Interviewer: The binder covers a mostly helical surface of a DNA alkylation repair protein from Rhodobacterales, where aromatic side chains lie among positively charged ones.

The target is: MVEGWVSAPHLWTRRAALVMTLPWTRQNFPRPAELAVRDRVLGWCATLAPDRDWFIQKAVAWWVRDLSRHDPARARQFLADHGETLKPFARKEAARHLTT

The starting design, a 93-residue minibinder, is: SAFVSARTMYRVSYEVLDEMEKDHPEVAKYRREGRREYGYGEDELKDYFEYLLTAVLAFIENNPDVSEKHRKLAKKFLRDFKAYRKSLKELNQ

Structure prediction before any mutation:
Amino acid sequence: MVEGWVSAPHLWTRRAALVMTLPWTRQNFPRPAELAVRDRVLGWCATLAPDRDWFIQKAVAWWVRDLSRHDPARARQFLADHGETLKPFARKEAARHLTT
Amino acid sequence: SAFVSARTMYRVSYEVLDEMEKDHPEVAKYRREGRREYGYGEDELKDYFEYLLTAVLAFIENNPDVSEKHRKLAKKFLRDFKAYRKSLKELNQ
Repeated sequence: MVEGWVSAPHLWTRRAALVMTLPWTRQNFPRPAELAVRDRVLGWCATLAPDRDWFIQKAVAWWVRDLSRHDPARARQFLADHGETLKPFARKEAARHLTT
Repeated sequence: SAFVSARTMYRVSYEVLDEMEKDHPEVAKYRREGRREYGYGEDELKDYFEYLLTAVLAFIENNPDVSEKHRKLAKKFLRDFKAYRKSLKELNQ
């Protein structure tokens, strides 16, 4: 897995940490190990949310958007905690499938 | 070019992946993984190319042996992806 990549010095390596873990958003009935991966990646998303680079903002938004299709409560919690840190376009994209 | 179609994105992305695979066979997995996860709708097609771009550029950042030829192809892929994204935005206006 891409454990060290979120803190790497290079843009595309940091982005890849999020993009390559997108399949872990897809379980409707995740096991404890899969929930642990989601916790870890959402921590990475929180770390990257202040990064002003468009591609990083899009990767965070992408991860949260895809998660919202399978665990909307968890996606809403992330946006409550970190949504103000995201650029407006990314916050909107992350919430695209959330209807309150 | 000001307009980039999905056909162009297939050609450019597959050209860089085909060429890189000659020296770096492990990149073959990116198309397989991307096709498995994406590629069935307009939004998913954009996501597919974004996945491939991210994988290629991250690979290059982590593999100093990648040739200058392949680095140039990847730069073209990035440039064309930015134009593709702009083209999609214009179609949505």

How do they meet?

Designer: The binder's third helix lies across target W12, R15 and W62, its fourth reaches W54 and F55, and its second touches P23 and R26. All structures and binding outcomes here are computed, not measured.

Interviewer: Binder D43 forms a salt bridge with target R96, and R85 rests against target W54. Is D43->L + R85->E a gain-of-binding variant?

Designer: No, predicted binding drops. E85 pairs with target K58, while L43 only grazes R26 and D66. The new bridge may not repay the lost contacts.

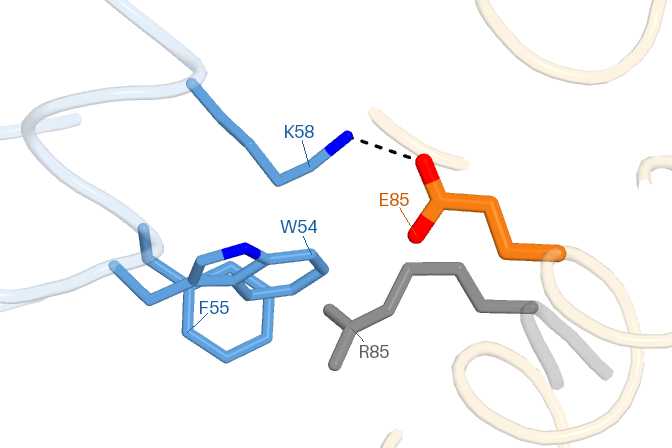
R85->E near target W54, F55 and K58, with the old side chain gray, the new orange and the target blue. In every panel, a dashed line is a polar contact in that particular model; the discussion ignores those that don't recur across predictions.

Interviewer: Binder L57 and L78 both touch target W12, and L78 also meets F55. Is L57->N + L78->N harmful or helpful?

Designer: Harmful, as modelled, and the binder's placement becomes uncertain. Polar amides probably cover these aromatic rings poorly.

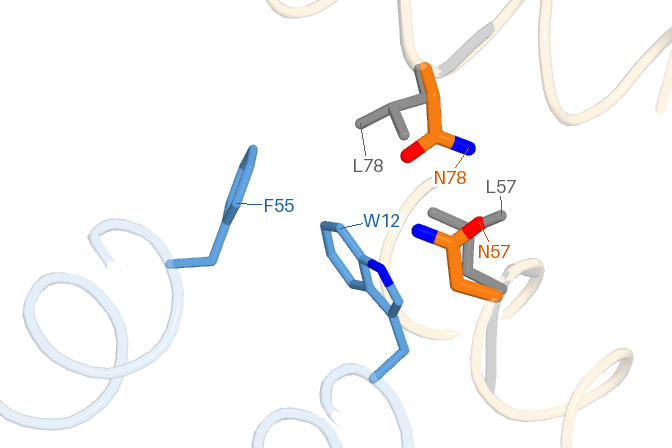
L57->N + L78->N overlaid on the earlier pose, near target W12 and F55.

Interviewer: Binder A58 touches target W12, and R85 touches W54. How does A58->G + R85->I compare with the working design?

Designer: It is predicted to bind worse, with no reliable placement. Glycine can loosen a helix and isoleucine branches close to the backbone, so either could be responsible.

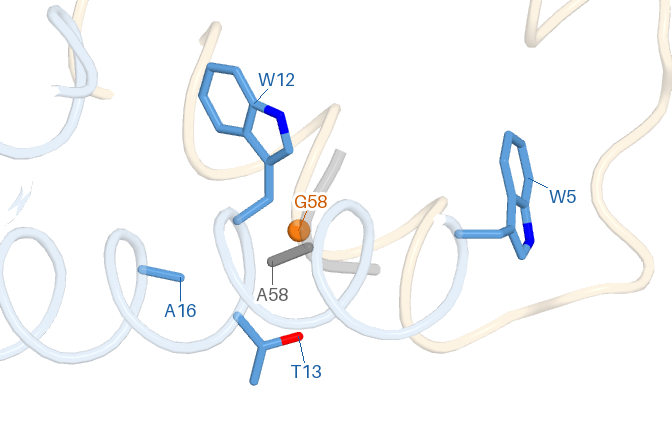
A58->G near target W12, T13 and A16.

Interviewer: Binder E50 bridges target R15 and K58 and touches W62, while F81 meets F55. Is E50->D + F81->M stronger or weaker?

Designer: Stronger, in the prediction, so it becomes the working design. D50 keeps the R15 bridge and W62 contact, M81 has no lasting target contact, and binder A55 now reaches M20. These contacts don't explain the gain, and neither change is tested alone.

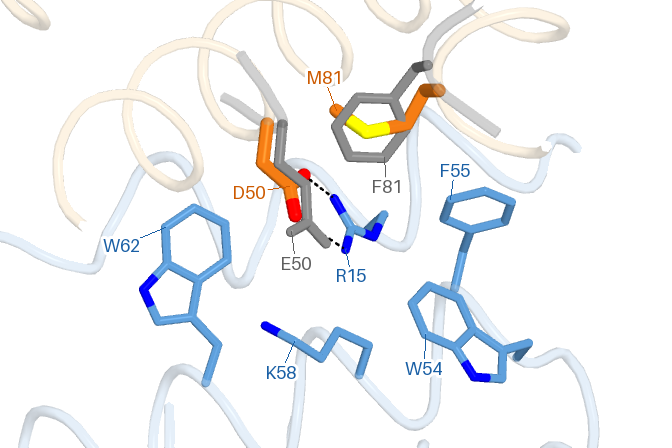
E50->D + F81->M near target R15, F55, K58 and W62.

Interviewer: Binder D47 and D50 flank target W62, bridging R65 and R15 respectively. Is D47->P + D50->P a downgrade?

Designer: Yes, a large predicted downgrade, without a dependable pose. Prolines remove both charges and probably disrupt the third helix.

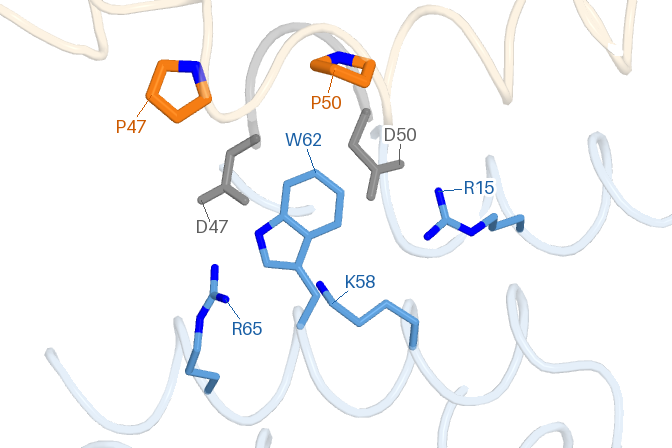
D47->P + D50->P overlaid on the earlier pose, near target R15, W62 and R65.

Interviewer: Binder L57 lies against target W12. Would you expect L57->K to help engagement?

Designer: No, it should hinder it severely, and the model cannot place the binder confidently. Lysine likely puts a charge where the tryptophan needs nonpolar cover.

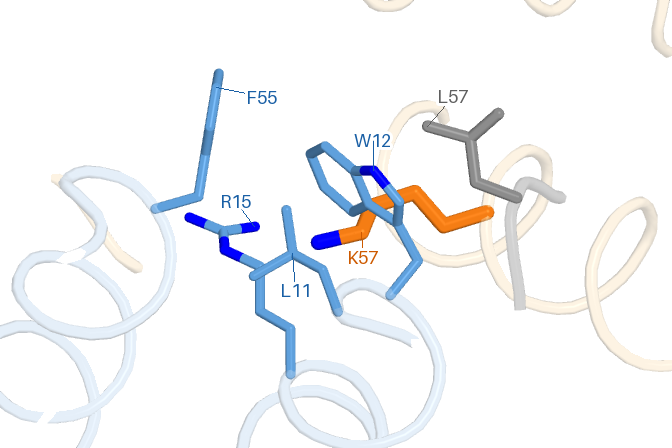
L57->K overlaid on the earlier pose, near target L11, W12 and R15.

Interviewer: Binder Y30 touches target M20, and Q93 grazes F89. T54 sits among target W12, R15, A16 and V19, hydrogen-bonding to R15. Does Y30->L + T54->I + Q93->F gain binding?

Designer: No, it loses much predicted binding, and the pose is unresolved. Isoleucine lacks threonine's hydroxyl and may crowd that site, though three changes share the blame.

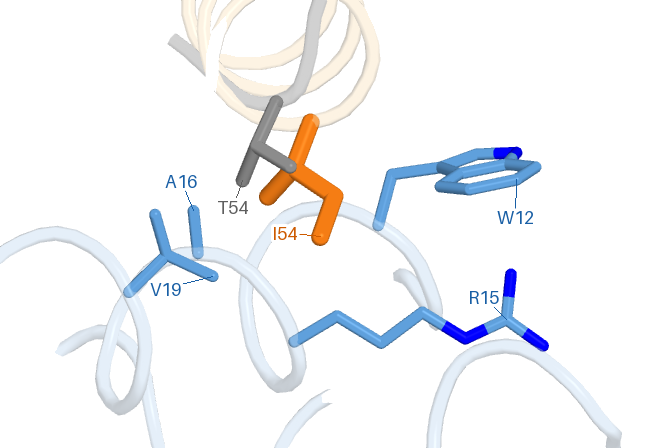
T54->I near target W12, R15, A16 and V19.

Interviewer: Binder Y38, in a loop, touches target W62. E61 contacts target H10 and W12 and hydrogen-bonds to T13 and the nearby backbone. Does Y38->F + E61->R harm or help?

Designer: It does great harm in the model, leaving no trustworthy arrangement. Arginine cannot accept hydrogen bonds as glutamate does, although the missing tyrosine hydroxyl might also matter.

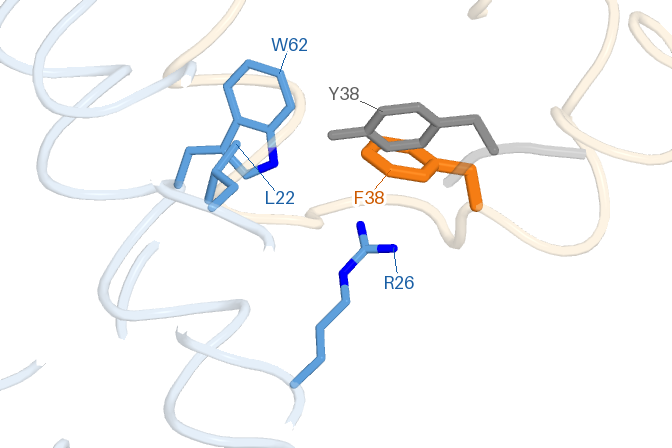
Y38->F overlaid on the earlier pose, near target L22, R26 and W62.

Interviewer: Binder Y30 meets target M20, and D47 meets W62 and bridges R65. How does Y30->I + D47->M compare?

Designer: Predicted binding is far worse, with the docking uncertain. Methionine cannot form the bridge, and isoleucine removes an aromatic ring, so both are suspects.

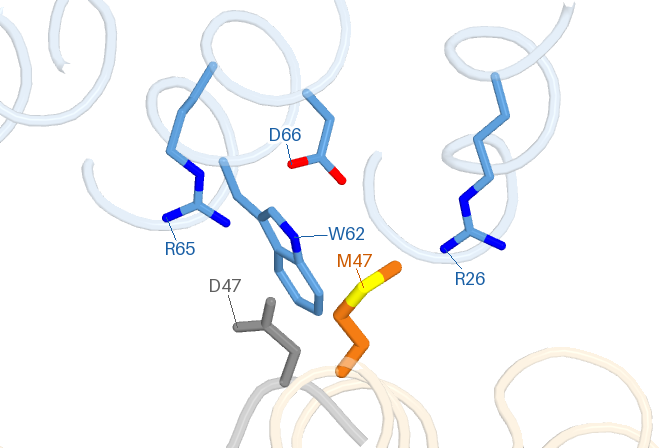
D47->M near target W62, R65 and D66.

Interviewer: Binder K82 rests on target F55. Pairing it with that same aspartate, is D47->M + K82->E stronger or weaker?

Designer: Much weaker, as computed, and no pose is convincing. The recurring loss suggests the R65 bridge matters, but D47 never changes alone.

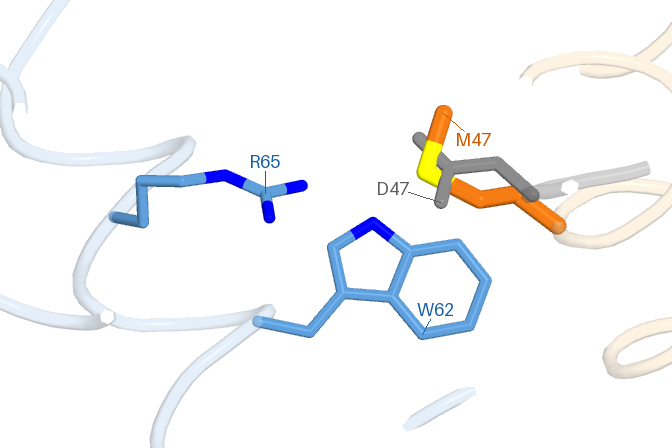
D47->M near target W62 and R65.

Interviewer: Binder R85, on the fourth helix, lies against target W54. Should R85->L count as a downgrade?

Designer: No, it is a large predicted upgrade and becomes the working design. L85 touches both W54 and F55. Leucine probably suits these rings and avoids a positive charge near target K58. Isoleucine is also nonpolar, but its shape differs and it came with a glycine change.

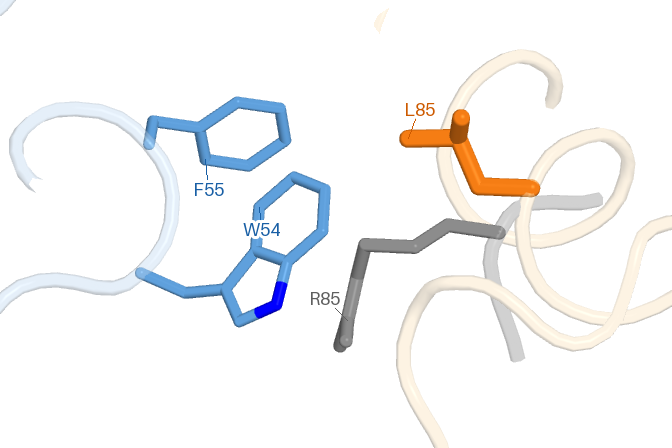
R85->L near target W54 and F55.

Interviewer: Binder E61 now hydrogen-bonds to the backbone of target L11, W12 and T13, and K82 still touches F55. Should E61->R + K82->Y help?

Designer: No, it should badly hinder engagement, and the binder has no clear position. The shared arginine points to position 61, though the tyrosine clouds that inference.

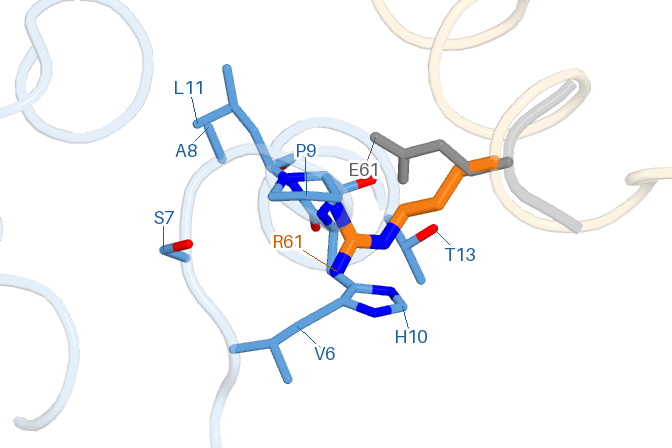
E61->R overlaid on the earlier pose, near target H10, L11 and T13.

Interviewer: With that glutamate's hydrogen bonds as the baseline, is E61->K alone a gain-of-binding variant?

Designer: No, predicted binding falls steeply, and the pose is in doubt. This isolates the position. Backbone NH groups exposed at the start of the target helix likely favor a negative acceptor, which lysine cannot supply.

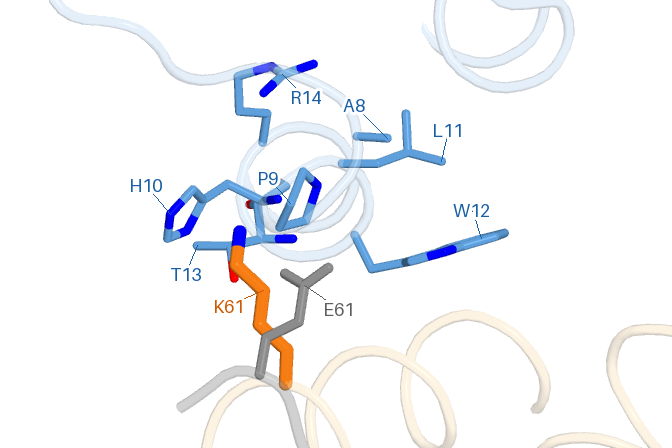
E61->K overlaid on the earlier pose, near target H10, W12 and T13.

Interviewer: Besides E61 at that helix tip, binder E90 brushes target W54 and K58. Is E61->N + E90->K helpful or harmful?

Designer: Very harmful, by prediction. N61 keeps the H10 contact and a T13 hydrogen bond but loses W12 and the backbone bonds, while K90 makes no stable contact. A shorter, neutral amide seems a poor substitute, though K90 may contribute.

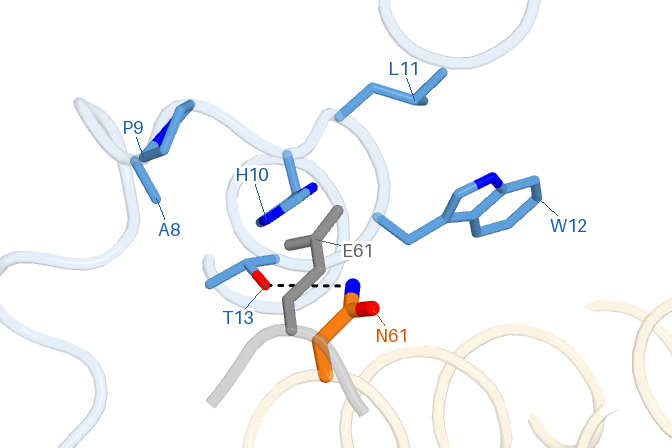
E61->N near target H10, W12 and T13.

Interviewer: Binder F49 has no persistent target contact, L57 touches target W12, and L91 touches W54. How does F49->A + L57->K + L91->A compare?

Designer: It is modelled to bind far worse, with no secure placement. The lysine could suffice, given its earlier result, so we learn little about the alanines.

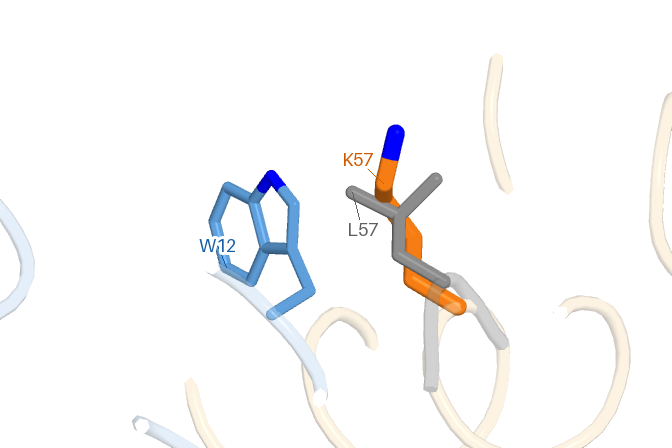
L57->K near target W12.

Interviewer: Binder L57 still covers target W12 in this working design. Is L57->K by itself stronger or weaker here?

Designer: Far weaker in the prediction, again without a settled pose. Leucine at 85 evidently cannot compensate.

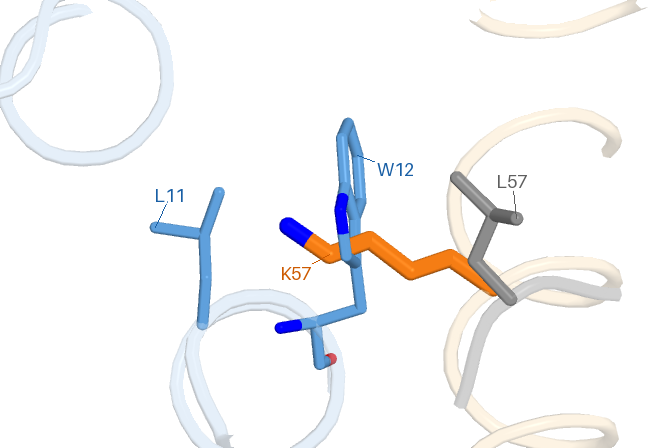
L57->K overlaid on the earlier pose, near target L11 and W12.

Interviewer: Binder L88, on the fourth helix, makes no regular target contact. Is L88->E a downgrade?

Designer: No, it is predicted to be a lateral move, and the working design stays. E88 also remains off the target, which probably explains the tolerance. Elsewhere, binder D50 gains a bridge to K58 and L85 loses F55.

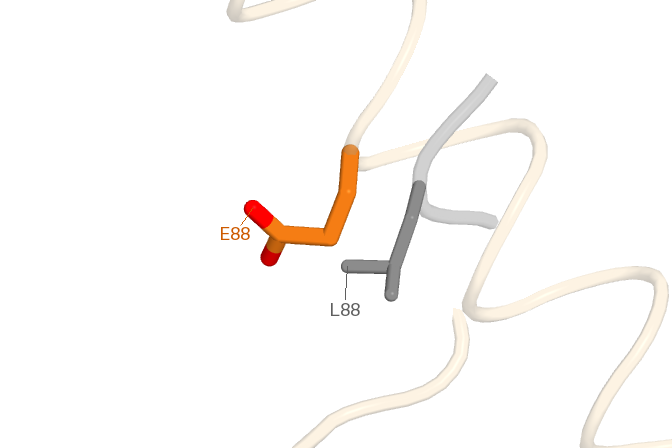
L88->E, with no target residue close enough to draw.

Interviewer: Binder E37 touches target P23, bridges R26 and shares a backbone hydrogen bond with it. K46 sits near the like-charged target K58, and L91 touches W54. Would E37->L + K46->E + L91->A help?

Designer: Yes, it should help, and it becomes the working design. L37 lies against target L22, P23 and R26, keeping the backbone bond. E46 bridges K58, A91 leaves the interface, and binder Y38 gains hydrogen bonds to W62 and D66. Nonpolar contact and turning repulsion into attraction plausibly help, but no change is isolated.

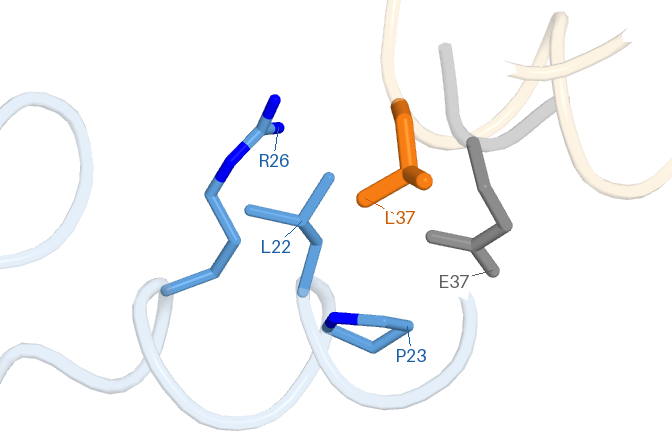
E37->L near target L22, P23 and R26.

Interviewer: Binder D50 now bridges target R15 and K58 and touches W62. Does D50->L gain binding?

Designer: No, the predicted loss is large. L50 still touches W62 but forfeits both bridges, suggesting that charge matters more here than nonpolar contact.

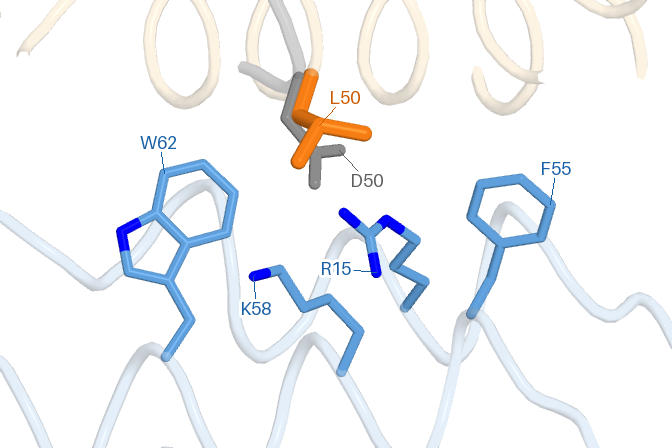
D50->L near target R15, K58 and W62.

Interviewer: Which design is best overall?

Designer: The one carrying E37->L + K46->E + E50->D + F81->M + R85->L + L91->A. It is predicted to bind far better than the start, with a confidently modelled interface.

Its sequence is: SAFVSARTMYRVSYEVLDEMEKDHPEVAKYRREGRRLYGYGEDELEDYFDYLLTAVLAFIENNPDVSEKHRKLAKKFLRDMKAYLKSLKEANQ

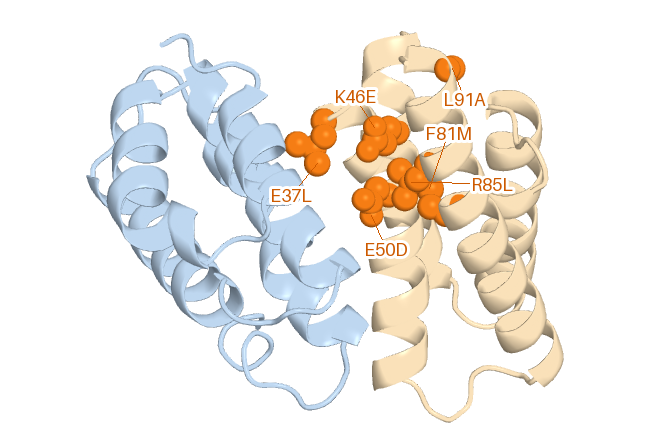
The final complex, with the target pale blue, the binder pale orange and the changed side chains as orange spheres.

Interviewer: What does this target want from a binder?

Designer: The predictions favor nonpolar side chains against its aromatic rings and acids facing its positive groups. The clearest cases are binder L57 against target W12, L85 against W54, E61 at the helix tip around T13, and an acid at 50 between R15 and K58.

From combined changes only, they also favor binder L37 by target P23, E46 by K58, D47 by R65, T54 by R15, and L78 over W12 and F55. They disfavor lysine at 57 or 61, leucine at 50, and probably proline or glycine within the third helix.